# Substitutions in a nanobody directed at a Caulobacter DUF3833 protein

The target was a DUF3833 domain-containing protein from Caulobacter.

Target sequence: MIWRRGERAHVDGDSFEPARLFRPESFFLGRTEGWGVAKGPFGQIVRRCRIHTEGRLDEAYQALHLDELFVWDDGGQEEWRWAMRRGMDGRYAAAEALVGSGIEGRYDGCDYVLSFLRPVQPKGPRFRFVTRFTLLAPDVAMKSVRLSLFGAPIASMVAFHRQID

Starting nanobody binder, numbered sequentially: QVQLQESGGGLVQAGGSLRLSCAKSGRTFSRYTMGWFRQAPGKEREFVAAISSNFGIANYADSVKGRFTILRDKGMNTAYLQMNSLEPEDTAVYYCAAWGYSSDDSGWEFFWGQGTQVTVSS

Predicted starting complex, target first:
């Protein structure tokens, strides 16, 4: 049996342009809101969250300072604080409170990817985080996060952010 | 605080079997995974097996697949590792681990047990 589609309605703004680079300093400047799910090592959803970000440019250092607040569906909250600066080659140097400086981002096609070691608890083991940002629309991005330890998948997260300036 | 206590380690001849137990006590997680890692002398710690809290879904390292089985009790506070067809290369300290999201908003947490020695003689 051949699958058949009806004719699609064309709505302005539904066309896809060529993929564009995700630029943290552009997307996260100002405020965003997000929705995410945290998953266990087998892909099962274990928690849901709202995410609020506020990015401010530090013009003296040409760095984006980004505050990220997670509000979990059980009432819990978690804050991450970032500083990000774009290098001459278009790569980003990043710092985070529990990692310190020296986090480097790279592009995989148009997606921006960060990889770093970080504890989740201040004195806990250091997990490998791999975070990927994909621009879906000028004001909408997807964020995926994978955590591993000694090569084992431990957890993951998928979130969508929208600029709200 | 969460505490994990392993038991069931010991000396066994190649081809034999052992069953490890890990009891979790302390604060409850909303949802968590329990698992086993091992560390042979002079090597990095490596993953062995993990089992989810609510679905009983298990995952295994390739080196133990088909020989080891991870199980969890009905109360979801104890995990077991049934180890069959043991080989000298399975000799290691076996560590229980538990991880997930805590109910008190500290975010992701991960806990190790103290370890139990498994020695497989030729």
């Amino acid at each position: 049996m051949i699958w058949r589609r009806g004719e699609r309605a064309h709505v302005d703004g539904d066309s896809f342009e060529p993929a564009r680079l995700f630029r943290p300093e552009s997307f996260f400047l100002g405020r965003t809101e997000g929705w995410g799910v945290a998953k266990g090592p087998f892909g099962q959803i274990v928690r849901r969250c709202r995410i609020h970000t506020e990015g401010r440019l530090d013009e003296a250092y040409q760095a984006l300072h980004l505050d990220e607040l997670f509000v979990w569906d059980d009432g819990g909250q978690e804050e991450w604080r970032w500083a990000m600066r774009r290098g001459m080659d278009g790569r980003y140097a990043a710092a985070e409170a529990l990692v310190g400086s020296g986090i480097e981002g790279r592009y995989d096609g148009c997606d921006y990817v960060l990889s770093f070691l970080r504890p989740v608890q201040p004195k806990g083991p250091r997990f490998r985080f791999v975070t990927r940002f994909t621009l879906l629309a000028p004001d909408v991005a997807m964020k995926s996060v994978r955590l591993s330890l000694f090569g084992a998948p431990i957890a993951s997260m998928v979130a969508f952010h929208r600029q709200i300036d | 605080q969460v505490q994990l206590q392993e038991s069931g380690g010991g000396l066994v001849q190649a081809g034999g079997s052992l069953r490890l137990s890990c009891a979790k006590s302390g604060r409850t997680f909303s949802r968590y995974t329990m698992g086993w890692f091992r560390q042979a002398p002079g090597k990095e710690r490596e993953f062995v097996a993990a089992i989810s809290s609510n679905f009983g879904i298990a995952n295994y390292a390739d080196s133990v697949k088909g020989r080891f089985t991870i199980l969890r009790d009905k109360g979801m506070n104890t995990a077991y590792l049934q180890m069959n067809s043991l080989e000298p290369e399975d000799t290691a300290v076996y560590y229980c681990a538990a991880w997930g999201y805590s109910s008190d908003d500290s975010g992701w947490e991960f806990f190790w047990g103290q370890g139990t020695q498994v020695t497989v003689s030729s």

Every structure and effect reported here came from a computer model's predictions, not from measurement.

## Step 1: F55E, I57L, E109L

Given F55E, I57L and E109L, the model expected improved binding, and the variant became the parent sequence for the next step. In CDR2, L57 lay against target F42 as isoleucine had, while position 55 still had no steady partner. In CDR3, L109 only grazed target Q121, where glutamate had packed.

Elsewhere, binder F47 gained a backbone-to-backbone hydrogen bond with target F150, and binder Y101 bonded to target D74, although binder R31 and W108 lost packing. The benefit may therefore have been indirect.

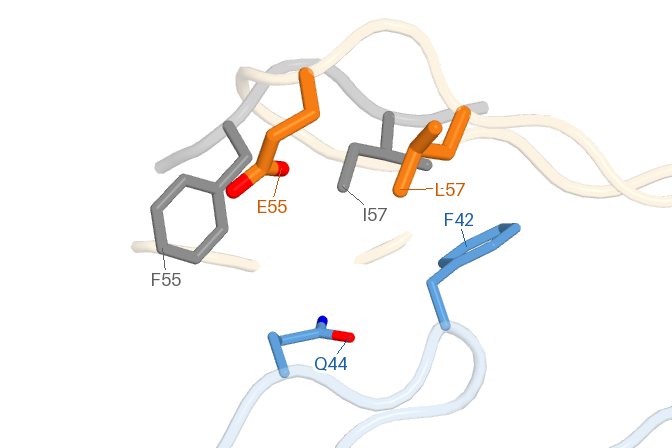
I57L and F55E near target F42 and Q44, with old side chains gray, new ones orange and target residues blue. These views use one predicted model apiece and draw its polar contacts as dashes; the text counts only contacts that most of the models share.

## Step 2: S52D, Y101K, L109D

The binder was changed by S52D, Y101K and L109D. Predicted binding was impaired, so the parent sequence stayed. In CDR3, K101 still touched target R47 but lacked tyrosine's hydrogen bonds to target R47 and D74. Binder D52 remained against target F42, and D109 was peripheral. Placing lysine beside arginine, or a carboxylate against a phenyl ring, was plausibly unfavorable.

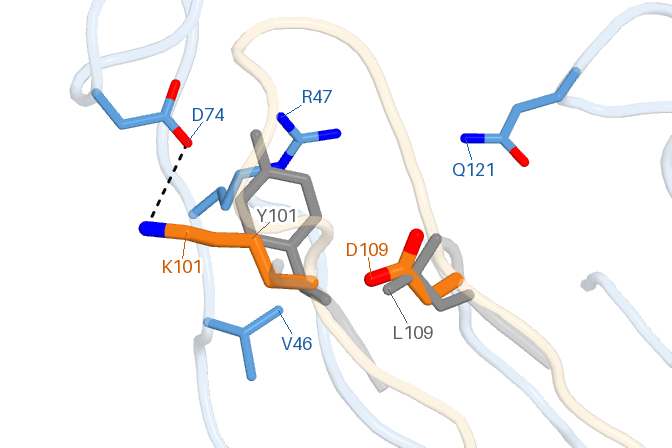
Y101K and L109D with target V46, R47, D74 and Q121.

## Step 3: I51L, S106N, L109F

The computed binding outcome for I51L, S106N and L109F, relative to the parent sequence, was a loss, and none was kept. All three positions only brushed the target before and after. Binder W108 gained contact with target V120, while binder F47 left target G151. These small shifts did not explain the result.

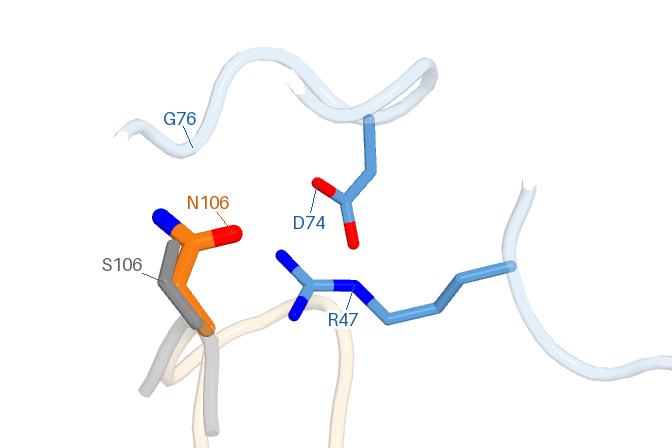
S106N with target R47, D74 and G76.

## Step 4: T33S, L57I, S106G

The binder with T33S, L57I and S106G was expected to bind far less avidly than the parent sequence, and was discarded. In CDR1, T33 had rested on target P41, which serine, a methyl group smaller, hardly reached. Binder I57 still met target F42. Glycine at the peripheral position 106 may have loosened CDR3, where W99 lost its hydrogen bond to the backbone of target I154 and F110 lost its packing against that residue.

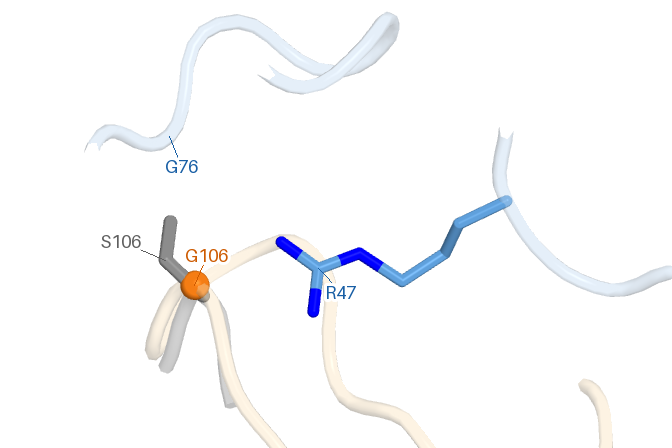
S106G with target R47 and G76.

## Step 5: S106K, G107M

With S106K and G107M, modelled binding came out stronger than for the parent sequence, and both were carried forward. These CDR3 positions had made little or no contact. Now K106 lay against target D74, M107 reached target Q121, and binder Y101 added contact with target V46. The longer side chains probably bridged a gap, with lysine's charge suiting the aspartate.

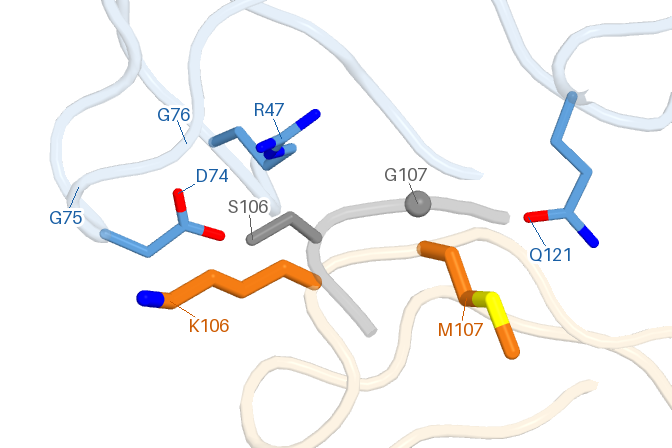
S106K and G107M with target R47, D74, G75, G76 and Q121.

## Step 6: S52I, N59I, K106S

The short version for S52I, N59I and K106S: worse predicted binding, and no change of parent. Both CDR2 isoleucines kept contact with target F42, and I52 also reached target Q44. However, binder S106 gave up the packing against target D74, and binder Y101 left target V46. Extra hydrophobic bulk in CDR2 apparently failed to compensate, or was itself harmful.

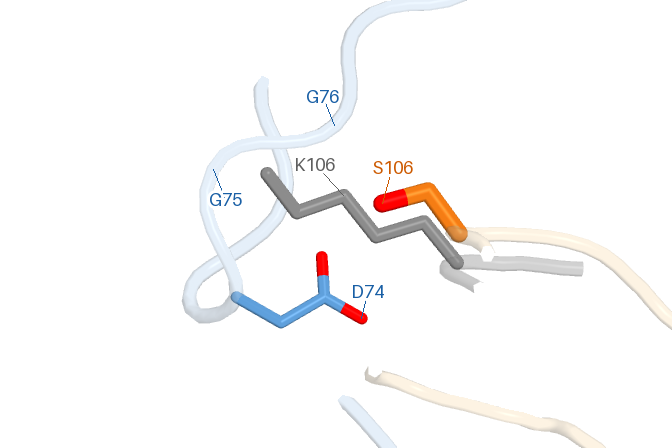
K106S with target D74, G75 and G76.

## Step 7: Y101F, S103R, W108Q

Given Y101F, S103R and W108Q, the model expected improved binding, and all three entered the parent sequence. Binder F101 stayed against target V46 and R47 but lost tyrosine's hydrogen bonds, while R103 merely skimmed target V46. Where W108 had met target V46 and A155, Q108 met target V120 and I154.

Binder W99 also gained a hydrogen bond to the backbone of target P153. CDR3 may have settled better along this strand, though no single substitution could be credited.

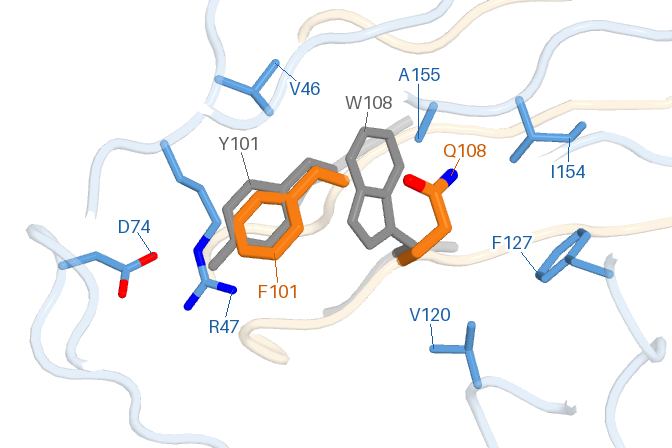
W108Q and Y101F with target residues including V46, R47, V120 and I154.

## Step 8: I51P, W99Y, R103T

The binder was changed by I51P, W99Y and R103T. Severe impairment of predicted binding followed, and the variant was dropped. The model could not place it reliably, leaving its contacts unknown. Tyrosine removed the indole that had engaged target P153 and I154, and proline may have distorted the strand leading into CDR2.

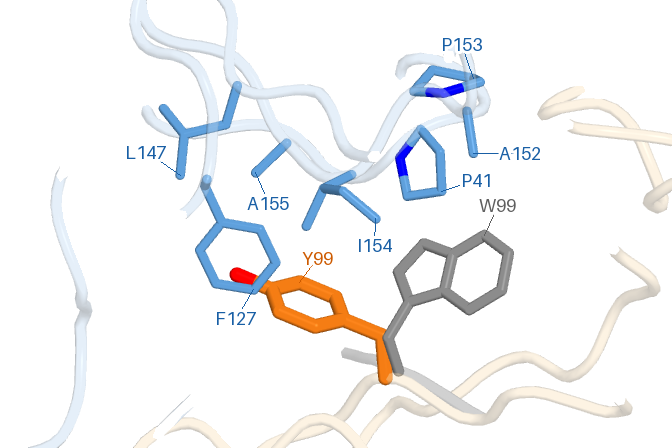
W99Y, laid onto the parent's pose, with target residues including P41, P153 and I154.

## Step 9: F101Y, F110Y

The predicted binding outcome for F101Y and F110Y was a loss against the parent sequence, which was retained. Binder Y101 recovered hydrogen bonds to target R47 and D74 but left target V46. Binder Y110 kept target L149 and I154 but lost target P125 and F127. A hydroxyl at 110 probably suited this nonpolar patch poorly.

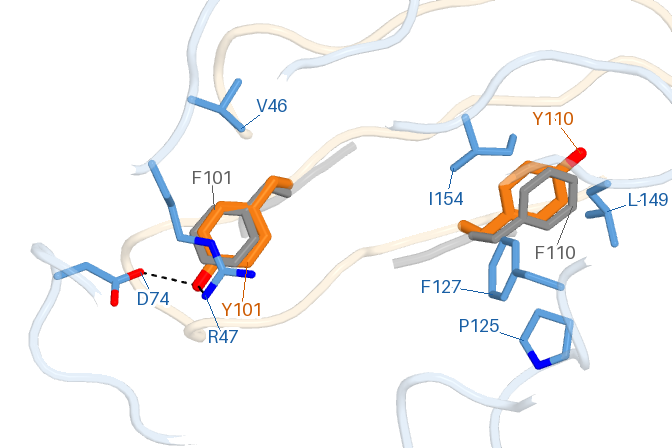
F110Y and F101Y with target residues including R47, D74, P125 and F127.

## Step 10: N59S, F101Q, M107L

The binder with N59S, F101Q and M107L was expected to bind less avidly than the parent sequence, and was set aside. Binder S59 still met target F42, and L107 touched target V120 as well as Q121. Binder Q101 hydrogen-bonded to target R47 but lost target V46, and binder W99 lost its bond to target P153. A polar contact may have been a poor exchange for an aromatic ring.

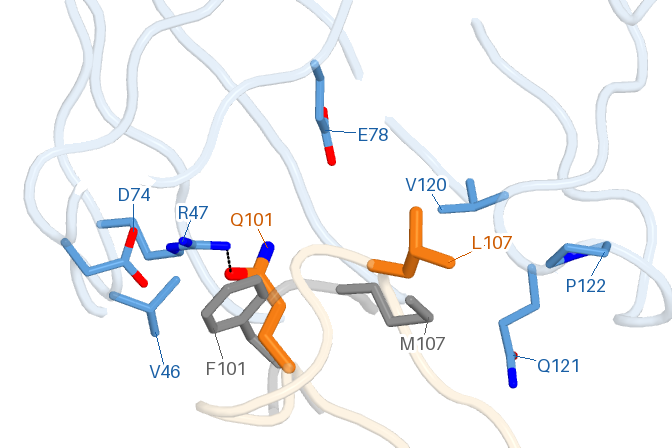
M107L and F101Q with target residues including V46, R47, V120 and Q121.

## Step 11: R31F, Q108K

With R31F and Q108K, computed binding came out far weaker than for the parent sequence, and neither was adopted. Binder position 31 had no stable contact either way. K108 left target V120 and I154, perhaps because a charge was costly to bury there. The whole binder shifted, and despite some new contacts, its framework residue F47 lost the backbone bond to target F150.

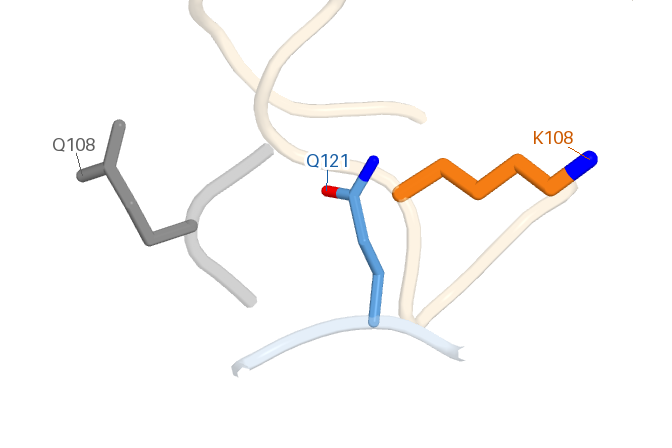
Q108K with target Q121, the old binder laid onto the new pose.

## Step 12: T33S, Q108W, L109Q

The short version for T33S, Q108W and L109Q: much worse predicted binding, so the parent sequence stood. Binder S33 again lost its hold on target P41, W108 returned to target V46 and A155, and Q109 remained marginal. Binder W99 lost its bond to target P153, and M107 left target Q121. T33S had now featured in two large losses, suggesting that its methyl group mattered, though it was not tested alone.

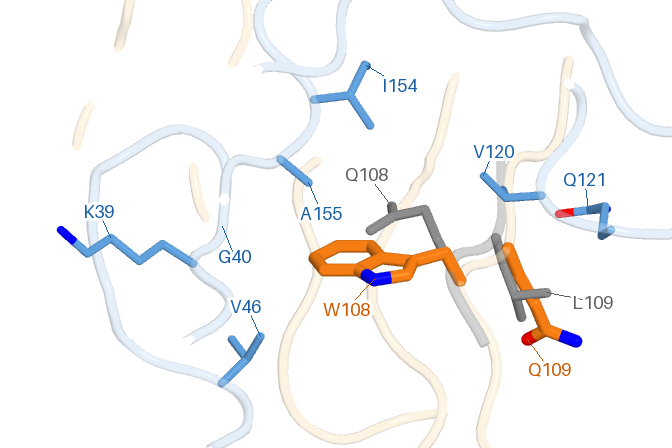
Q108W and L109Q with target residues including V46, V120, Q121 and A155.

## Step 13: S52R, L57F, Q108N

Given S52R, L57F and Q108N, the model expected greatly diminished binding, and the variant was rejected. No dependable arrangement of the complex emerged, so any explanation was tentative. Larger side chains at binder positions 52 and 57 may have crowded target F42, while the shorter N108 may have fitted target V120 and I154 less well.

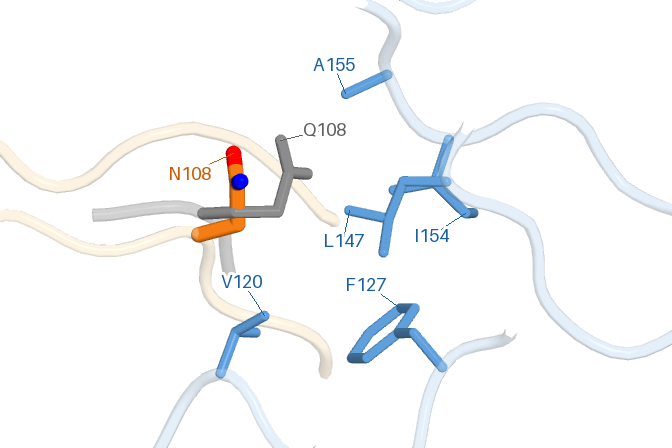
Q108N with target V120, F127, L147, I154 and A155.

## Step 14: A50Y, W99Y, Q108Y

The binder was changed by A50Y, W99Y and Q108Y. Modelled binding suffered, and the parent sequence remained. Binder Y50 reached target P41, F42 and P153, but T33 and N59 lost their packing there, as though displaced. Binder Y99 still touched target I154 but lacked tryptophan's hydrogen bond, and Y108 met target V120 and A155. The added bulk seemingly came at the expense of established contacts.

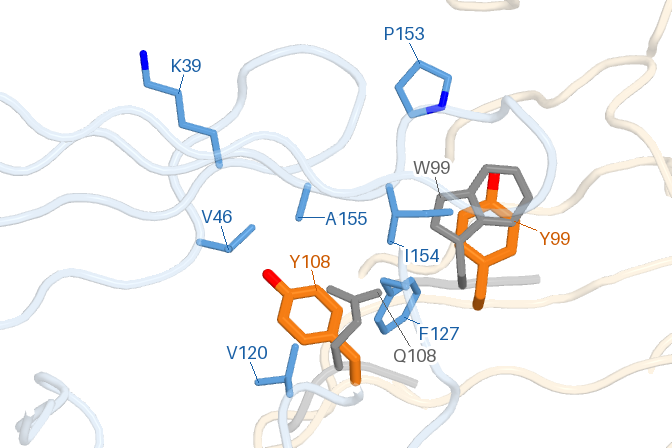
Q108Y and W99Y with target residues including V120, P153, I154 and A155.

## Step 15: R31K, F101I, R103W

The predicted binding outcome for R31K, F101I and R103W was a large loss against the parent sequence, and none was retained. Binder I101 spread onto target A38, K39 and A155, W103 reached target E78, and K31 grazed target V46. Meanwhile, binder F47 left target G151, M107 left target Q121, and W99 moved its hydrogen bond from target P153 to I154. The new contacts may have drawn CDR3 out of a better position.

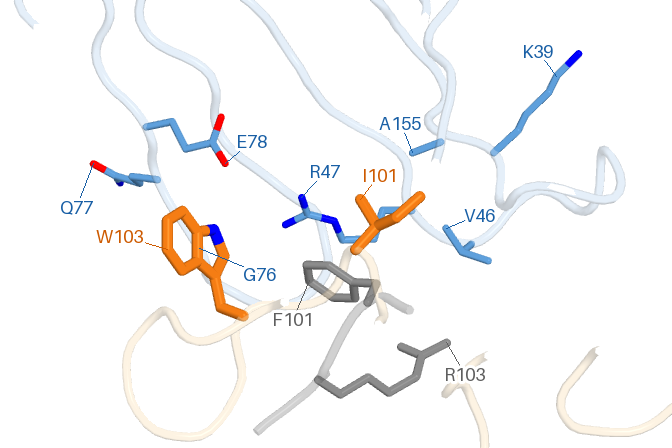
F101I and R103W with target residues including K39, V46, R47 and E78.

## Step 16: A58T, Q108W

The binder with A58T and Q108W was expected to bind about as avidly as the parent sequence, which was kept. Binder position 58 still only skimmed target F42. W108 exchanged target V120 and I154 for G40, V46 and A155, and binder W99 lost its bond to target P153. Tryptophan thus seemed an acceptable alternative, pointing to T33S or L109Q as the likelier trouble in step 12.

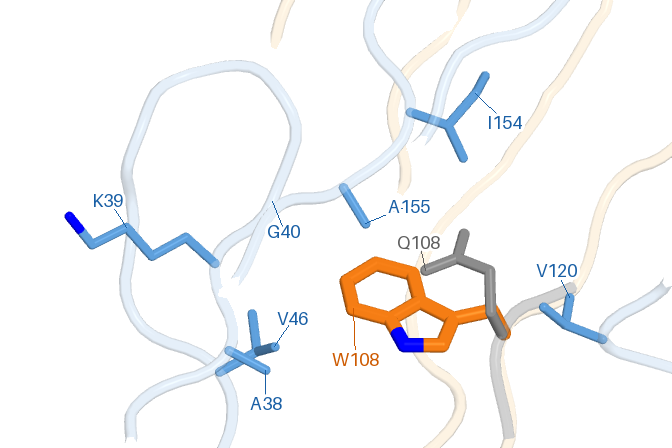
Q108W with target residues including G40, V46, V120, I154 and A155.

## Step 17: R31N, F101Y, M107S

With R31N, F101Y and M107S, predicted binding came out about equal to that of the parent sequence, which again stayed. Binder N31 had no steady partner, S107 still met target Q121, and Q108 left target V120. Binder Y101 kept target V46 and R47 and bonded to target D74. This tolerance of tyrosine made F110Y the likelier cause of the loss in step 9.

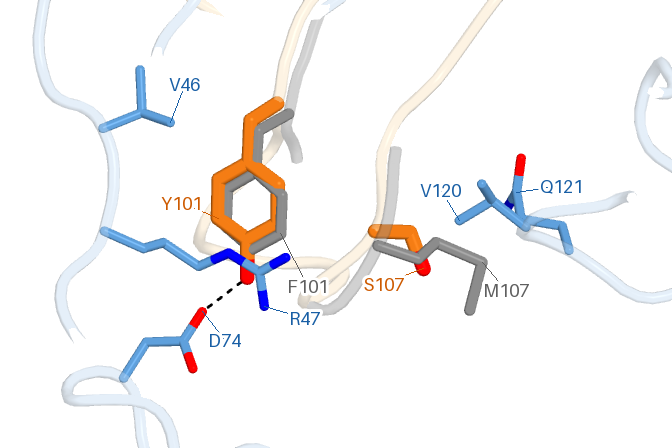
F101Y and M107S with target V46, R47, D74, V120 and Q121.

## The resulting design

The best design arose in step 7 and carried F55E, I57L, Y101F, S103R, S106K, G107M, W108Q and E109L. Its predicted binding was far better than the starting nanobody's, and its interface was modelled with confidence.

Final sequence: QVQLQESGGGLVQAGGSLRLSCAKSGRTFSRYTMGWFRQAPGKEREFVAAISSNEGLANYADSVKGRFTILRDKGMNTAYLQMNSLEPEDTAVYYCAAWGFSRDDKMQLFFWGQGTQVTVSS

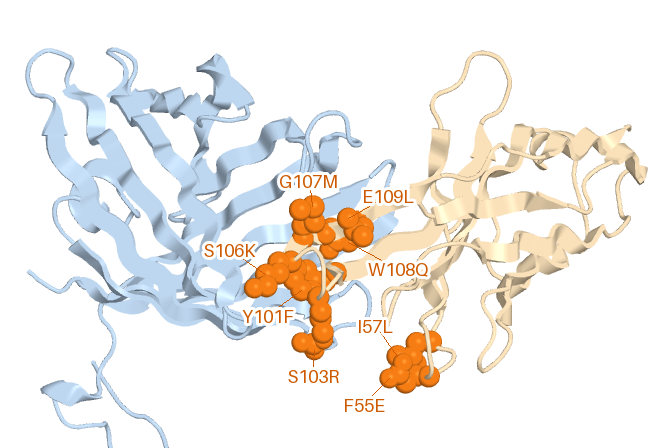
The final complex, with the target pale blue, the binder pale orange and substituted side chains as orange spheres.

## What the predictions favored against this target

The predictions favored aromatic binder residues along target L149 to I154. Framework F37, F47 and W112, helped by R45, covered target L149 to A152, with F47 adding a backbone hydrogen bond. Binder W99 engaged target P153 and I154, and F110 covered the nonpolar patch around target P125 and F127. At target P41 and F42, the favored binder residues were T33, a small S52, L57 and N59.

Elsewhere in CDR3, the model favored phenylalanine or tyrosine at 101, against target V46 and R47, and glutamine or tryptophan at 108. K106 and M107 helped as a pair, although serine at 107 appeared tolerable.

Changes to avoid, all inferred from combined substitutions, were serine at 33, bulk or charge at 52, tyrosine at 99 or 110, nonaromatic residues at 101 and lysine at 108.